# Tuning a minibinder against a Salinimicrobium response regulator

The target is a response regulator receiver domain-containing protein from Salinimicrobium.

Target sequence: MNTDVVIIDDDAVVLFLHKILVEKSPLSSALFCFDNGNDAYSYLCNRTTNEPLLVLLDINMPGMSGWDLLDKISQEQCDNNVWVVMVTSSINSSDKERAAKYSRVIEYLEKPLSKEACETLHSRVQHLLHS

Starting binder sequence: SPTFRERVRQRMMAFLHLLDGVLKLAYELNKDMGDSEEMKNYLRQLVGHIAGAVKRLFKSMTPEEKKELIERMKVIFAKYGYDEYFEILMKLLQ

A model of the two together, with the target as the first chain:
């Protein structure tokens, strides 16, 4: 059960802590971290593996926002096994409703993620892989 | 619409909320990993990132606001038994 994880967040505190959290969890076999949307998009465009991919995507980033990146992911043909978790500093109903319109978005969470959130995401990804 | 001082206070309070969540998660990970040198190194690196975030907040703060932020951070660090790391943070901010 090999899922690649990409963490995208311009907040250095969050990026570092989420890296440790994911590394210590069963969620990923390979982990990649980006502090901006453009580098993350370049990785996604040049990805050569067919491993399932879970993207932990910060909404509010300067330059290419999480929404901009999500649109790009959603517009391109991609592996069917690419799923997105939108991550935010503050939950709000407008963003939650917007995120729900993207079929690739499986969750909308407040940062920092918890150990429990990682366990839940692991279970959901396993379910999606078997459906 | 909120004044500049009100926006600074909003950013401070949002940061403190995030800091509490960050240190809570670090505490839970530390319990699972024990007090290994690996975990101590992670905590030092985390404090370095926190110092950077605080320096950015300081750019818009009055001395009184900085004092309040420092006092509130001290309480949060102490809540998780991280007084040592708060002292490291303060040295980085000097």
């Amino acid at each position: 059960m090999n899922t690649d994880v990409v963490i995208i967040d311009d907040d250095a505190v969050v990026l570092f802590l989420h890296k440790i959290l994911v590394e210590k969890s069963p969620l990923s076999s390979a982990l990649f971290c980006f502090d901006n949307g453009n580098d993350a998009y370049s990785y996604l465009c040049n990805r050569t593996t067919n491993e399932p991919l879970l993207v932990l995507l910060d909404i509010n980033m300067p330059g290419m926002s999480g929404w901009d990146l999500l649109d790009k992911i959603s517009q391109e043909q991609c592996d069917n096994n690419v799923w997105v978790v939108m991550v935010t500093s503050s939950i709000n109903s407008s963003d939650k409703e917007r995120a729900a319109k993207y079929s690739r978005v499986i969750e909308y969470l407040e940062k920092p993620l918890s150990k429990e959130a990682c366990e839940t995401l692991h279970s959901r990804v396993q379910h999606l892989l078997h459906s | 619409s909120p004044t500049f001082r009100e926006r600074v206070r909003q950013r401070m309070m949002a940061f403190l909320h995030l800091l509490d969540g960050v240190l809570k998660l670090a505490y839970e990970l530390n319990k699972d990993m024990g007090d290994s040198e690996e975990m101590k190194n992670y905590l030092r690196q985390l404090v370095g990132h926190i110092a950077g975030a605080v320096k950015r907040l300081f750019k818009s703060m009055t001395p009184e606001e900085k004092k309040e932020l420092i006092e509130r951070m001290k309480v949060i660090f102490a809540k998780y038994g991280y007084d040592e790391y708060f002292e490291i943070l303060m040295k980085l901010l000097q």

Every structure here is a computer model of the binder with its target, and every outcome is predicted from those models rather than measured.

## Along the binder's two contact helices

What does G21Y+D32W+Y42E do to the starting design, our first parent? Binder G21 grazes target P112, D32 forms a salt bridge with target K115, and Y42 lies against target I20 and K24. Predicted affinity is much lower. The mutant cannot be placed reliably on the target, so the cause is unclear, though added bulk, a lost charge pair and a carboxylate beside I20 are all suspects.

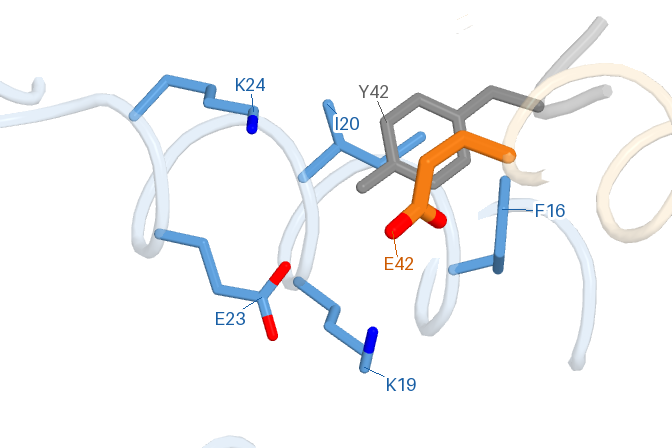
Y42E near target F16, I20 and K24, with the old side chain in gray, the new one in orange and target residues in blue. The close-ups each come from a single predicted structure, whose polar contacts are dashed; the text goes by what most predictions agree on, which may be fewer bonds.

How about L29Q alone? This leucine on the binder's first helix brushes target L17, I20, L21 and K115. Predicted binding is far weaker, again with no trustworthy bound arrangement. Burying a polar amide among those mostly greasy side chains is probably costly, however light the original contacts look.

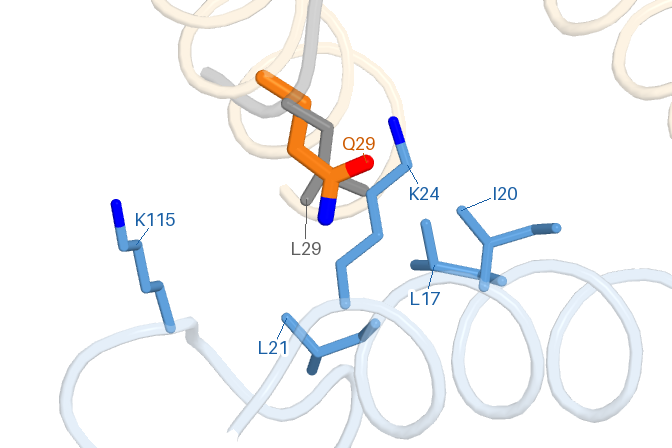
L29Q beside target L17, I20, L21, K24 and K115.

What happens with L18E+G21P+L46F? Binder L18 rests on target V14, G21 is just within reach of target P112, and L46 sits on target F16. The trio is predicted to impair binding severely. The binder shifts: E18 finds no lasting partner, P21 meets P112, and F46 moves to target V13. Proline may distort the helix, but its effect cannot be separated from the others.

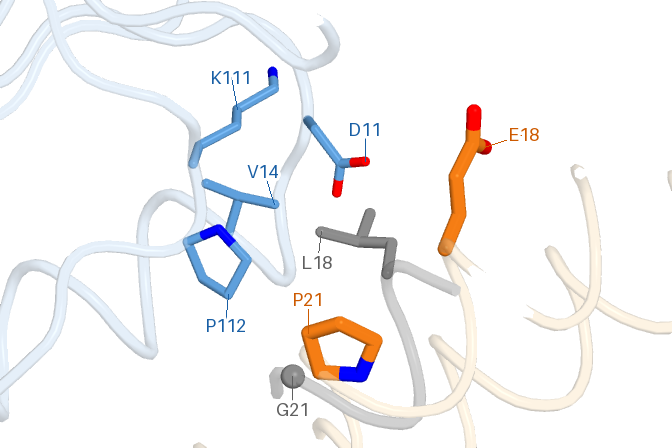
L18E and G21P near target D11, V14, K111 and P112.

Can the binder take D32P+L46I+I50V? D32 pairs with target K115, while L46 and I50, on the second helix, cover target F16 and V13. Predicted affinity drops sharply. The salt bridge is gone, I46 still reaches F16, and V50 hardly reaches V13. Losing the charge pair and stiffening the loop could both contribute.

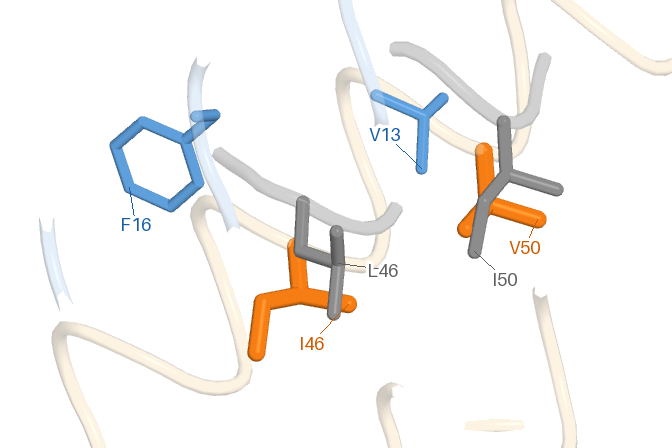
L46I and I50V with target V13 and F16.

Does M39N matter, when this methionine on the second helix has no consistent contact with the target? Predicted binding is stronger, and the mutant becomes the parent. N39 has no consistent contact either. Elsewhere, binder L18 picks up target K111 and binder E38 loses its salt bridge to target K24, which leaves the gain without a clear explanation.

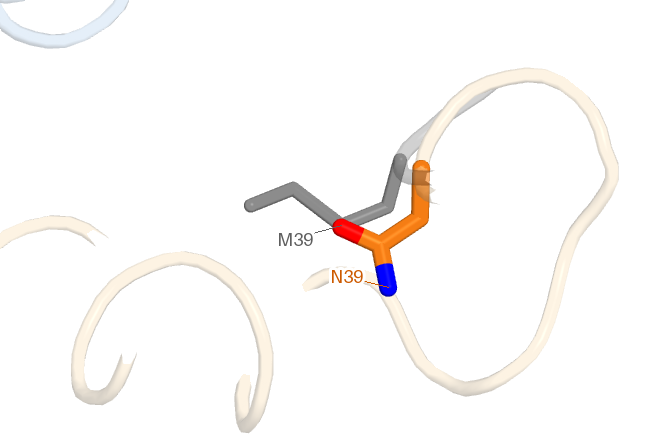
M39N, with no target residue close enough to draw.

What about L18K+M33L+E38D? Binder L18 touches target V14 and K111, M33 leans on target K24, and E38 skims that same lysine. Predicted affinity is lower. K18 trades its old contacts for a salt bridge with target D11, L33 stays on K24, and D38 falls out of reach. Binder H17 also loses a hydrogen bond to target E110. The new charge pair apparently cannot cover the losses.

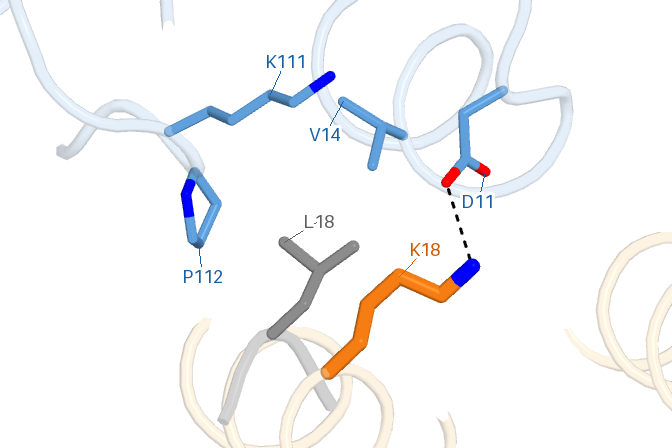
L18K among target D11, V14, K111 and P112.

## Around the target's nonpolar helix face

What comes of N30F, at a first-helix position that makes no regular contact with the target? It is predicted to improve binding and is carried forward. The ring settles against target I20, probably extending the hydrophobic interface over surface that asparagine left uncovered.

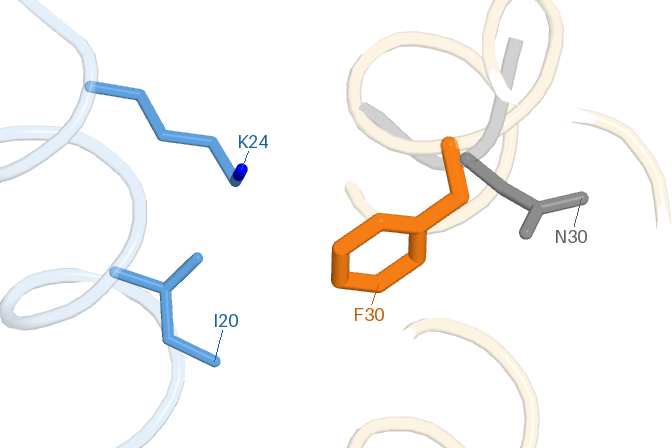
N30F next to target I20 and K24.

How does L18W fare in place of the leucine touching target V14 and K111? Predicted binding is weaker. The tryptophan hydrogen-bonds to target D11 and contacts target V13, but binder L29, L46 and H49 lose touch with target K115, F16 and A12, respectively. The large ring seems to unsettle the fit well beyond its own site.

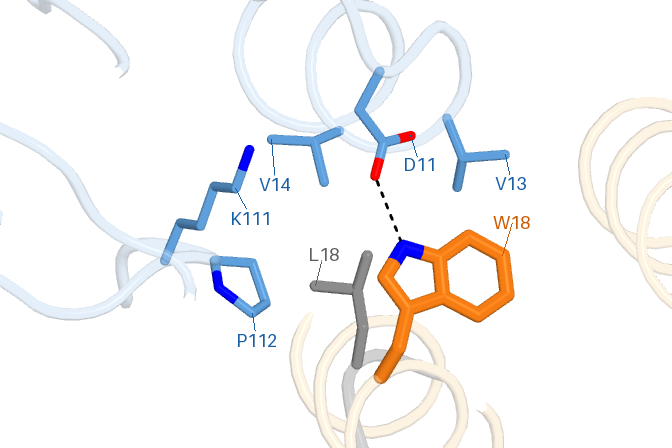
L18W near target D11, V13, V14, K111 and P112.

And L25F+L29V+L46M? Binder L25 lies on target L17 and L21, L29 on target L21 and K115, and L46 on target F16. Predicted affinity is far lower. F25 and M46 keep the same partners, but V29 only grazes target K24, and binder F30 leaves target I20. All three replacements are hydrophobic, which suggests that shape matters too.

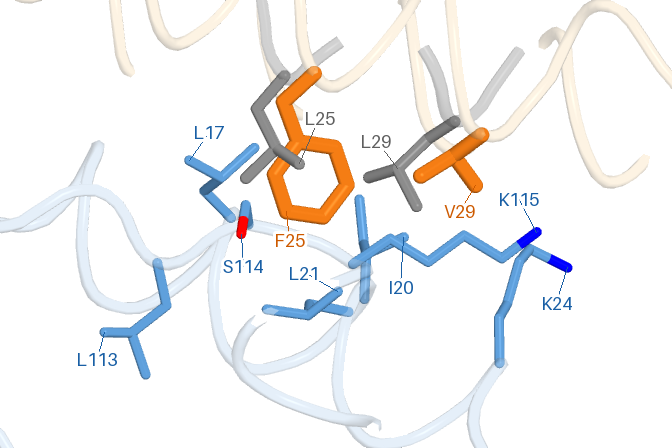
L25F and L29V near target L17, I20, L21, K24 and K115.

Does Q45E change anything where the binder's glutamine lies against target F16? Predicted affinity is essentially unchanged, so the parent stays. Glutamate keeps the contact, probably because it presents a similar carbon stalk to the ring.

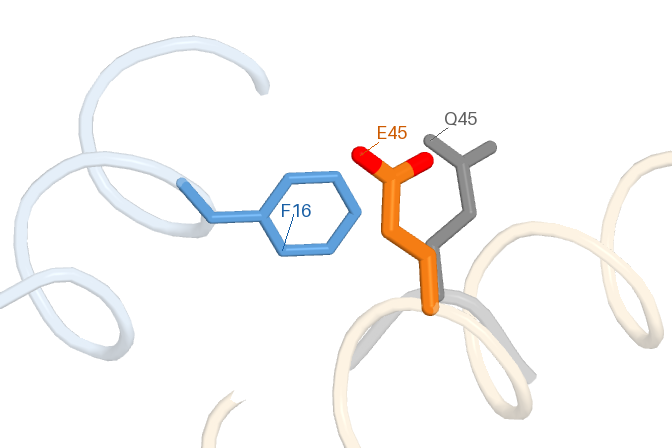
Q45E beside target F16.

What does L25F+F30L+M33W bring? Binder L25 contacts target L17 and L21, F30 covers target I20, and M33 lightly touches target K24. Predicted binding weakens greatly. F25 keeps its partners and W33 reaches target L21 and K24, but L30 misses I20 and binder L29 loses L21. Crowding from the new rings and the uncovering of I20 are both plausible causes.

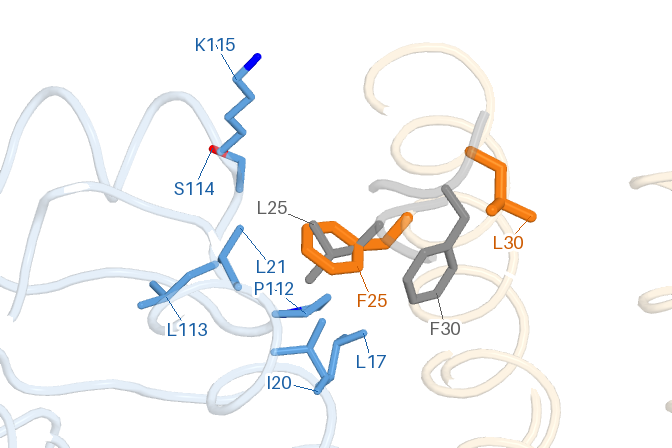
L25F and F30L near target L17, I20, L21 and L113.

What if L46A alone trims the leucine resting on target F16? The mutation is predicted to impair binding heavily. Alanine touches target V13 instead, and binder Y42 takes up contact with F16. That rearrangement is probably a poor substitute for leucine's fit against the ring.

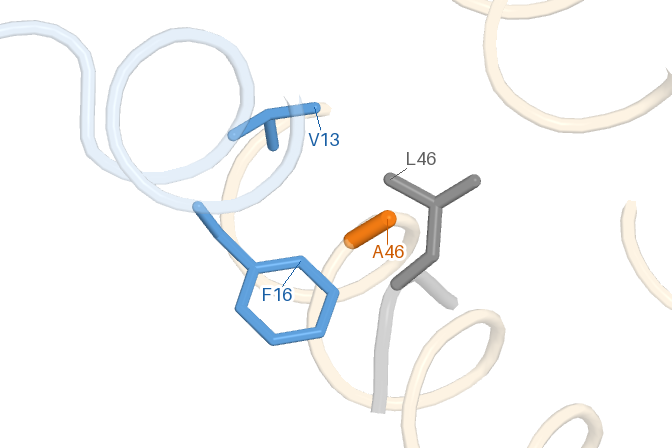
L46A with target V13 and F16.

## The target's loop and the interface rim

Where does L25S+E28D+Y42L lead? Binder L25 sits on target L17 and L21, E28 is at the fringe of target K115, and Y42 contacts target I20. Predicted affinity is higher, and all three mutations pass into the parent. S25 keeps L17 and hydrogen-bonds to the backbone of target L113, while D28 and L42 keep their predecessors' contacts. Binder V22 also reaches target P112. A small polar side chain may let the helix nestle against this loop, though serine's share of the gain is not isolated.

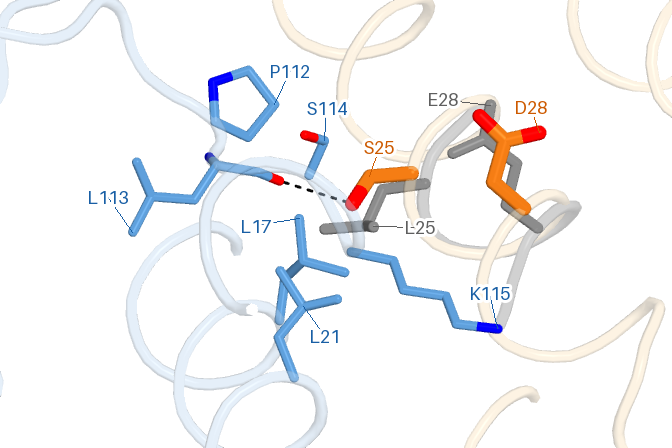
L25S and E28D near target L17, L21, P112, L113 and K115.

How much does I50T matter to the binder's hold on target V13, which the isoleucine covers? Predicted binding is about the same, and I50 stays. Threonine only skims V13, while binder L46 gains target L17. Close contact at position 50 appears dispensable here.

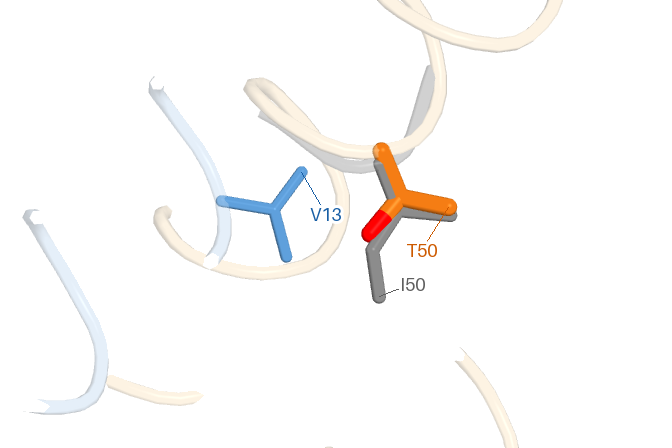
I50T next to target V13.

What does a charge do in N39D, now that binder N39 hydrogen-bonds to target K24 in the parent? Predicted affinity holds level, and the mutation is not kept. D39 forms a salt bridge with K24, but binder E38, which had regained its own, loses it. The lysine seems simply to swap partners.

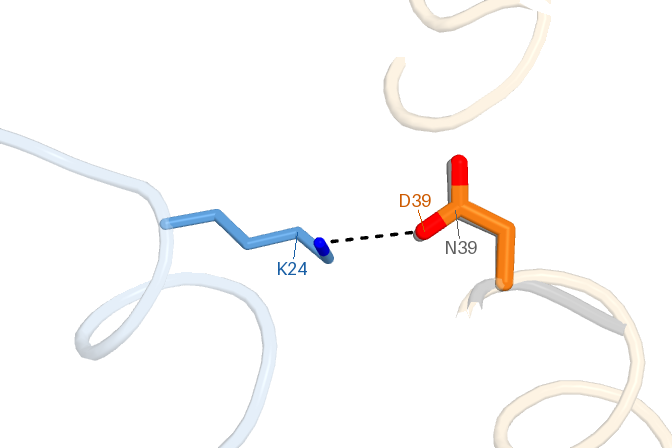
N39D beside target K24.

What follows from H17K+D28N+M33G? Binder H17 and D28 make glancing contact with target E110 and K115, and M33 lies along target K24. There is no real change in predicted binding, so the parent stands. K17 forms a salt bridge with E110, N28 stays near K115, and G33 loses K24, which binder F30 now touches. The effects may be small or may cancel.

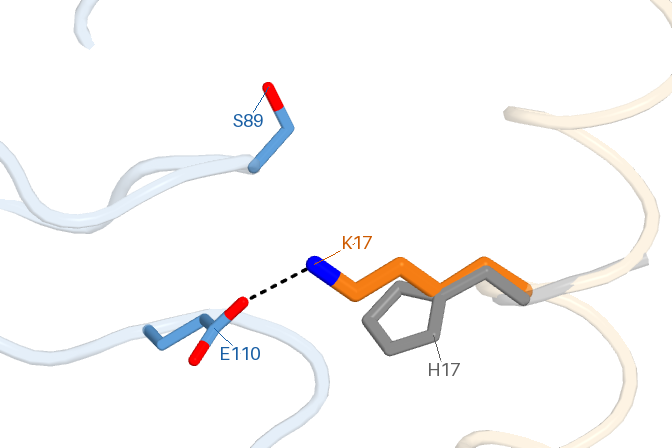
H17K near target S89 and E110.

## Back to the hydrophobic contacts

How does the interface respond to L18Y+L29I+I50Y? Binder L18 meets target V14, L29 spans target I20, L21 and K24, and I50 meets target V13. Predicted affinity is much lower. Y18 hydrogen-bonds to target D11 and touches V13 and V14, Y50 stays on V13, and I29 retains only L21. Isoleucine's branched shape may fit poorly, though either tyrosine could share the blame.

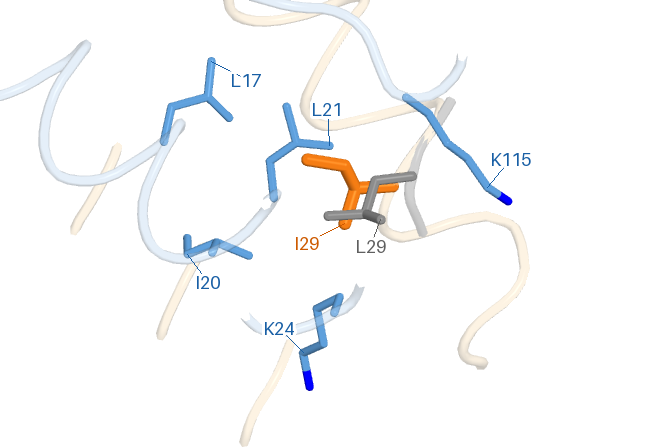
L29I among target L17, I20, L21, K24 and K115.

What does A26L do where the binder's alanine just reaches target L17? Predicted binding is comparable, and alanine is retained. L26 contacts target L17 and I20, but binder L29 loses I20, so the extra bulk may merely redistribute the packing.

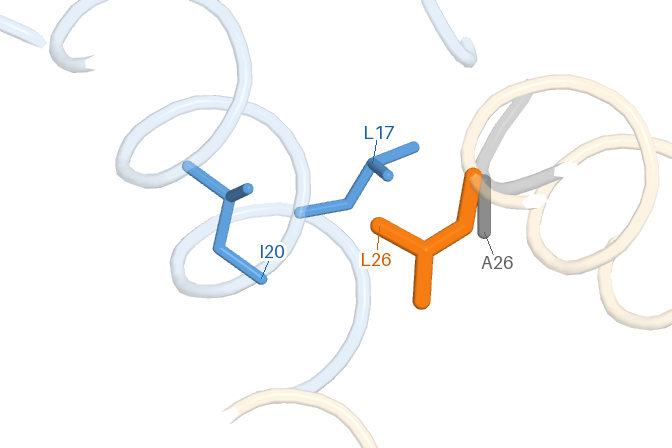
A26L with target L17 and I20.

What about L18V+S25L+F30W? Binder L18 rests on target V14, S25 touches target L17 and bonds to the L113 backbone, and F30 covers target I20. The combination is predicted to impair binding. V18 makes only faint contacts, L25 reaches target L17, L21 and S114 without the hydrogen bond, and W30 stays on I20. Binder V22 loses target P112, and L29 loses target I20 and K24. This fits a useful role for serine without proving it.

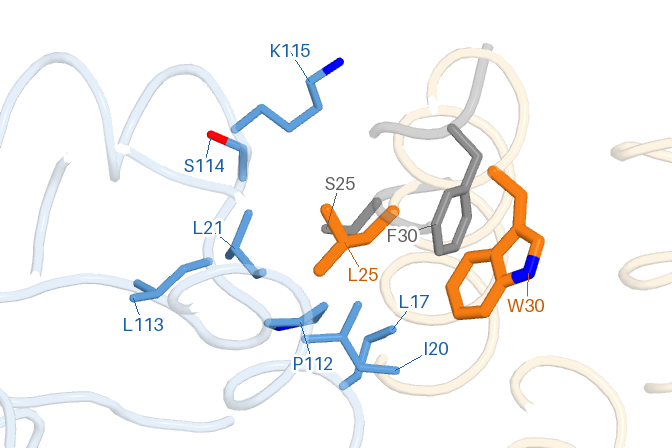
S25L and F30W near target L17, I20, L21, L113 and S114.

## What this target wants

The best design carries L25S+E28D+N30F+M39N+Y42L. Its modelled interface is confident, and its predicted affinity is much higher than that of the starting design.

Final binder sequence: SPTFRERVRQRMMAFLHLLDGVLKSAYDLFKDMGDSEENKNLLRQLVGHIAGAVKRLFKSMTPEEKKELIERMKVIFAKYGYDEYFEILMKLLQ

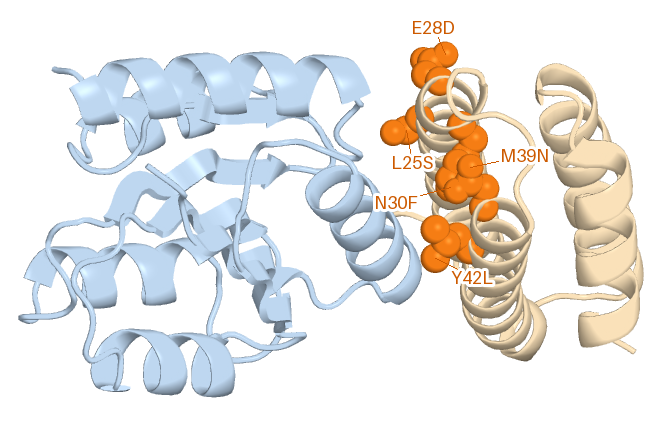
The final complex, with the target in pale blue, the binder in pale orange and side chains that differ from the start as orange spheres.

The predictions favor well-fitted nonpolar side chains over the target's helical face, from V13 to L21. That means leucine at binder positions 18, 29 and 46, facing target V14, I20/L21 and F16, and phenylalanine at 30 over target I20. Every mutant replacing one of those leucines has weaker predicted binding, although only L18W, L29Q and L46A are tested alone. Binder V22, L42, H49 and I50 complete this surface, with position 50 tolerating threonine.

Beside the target's loop, the models favor a small hydrogen-bonding serine at binder position 25, on evidence from combined mutations. At the rim, they favor asparagine or aspartate at 39, near target K24. D32, paired with target K115, looks worth keeping, though it is never changed alone.

The predictions argue against a polar amide at binder position 29, a very short side chain at 46, and large rings at 18 or, less certainly, 25. They also give little reason to chase new salt bridges, since mutants that form them with target D11, K24 or E110 show no gain in predicted affinity.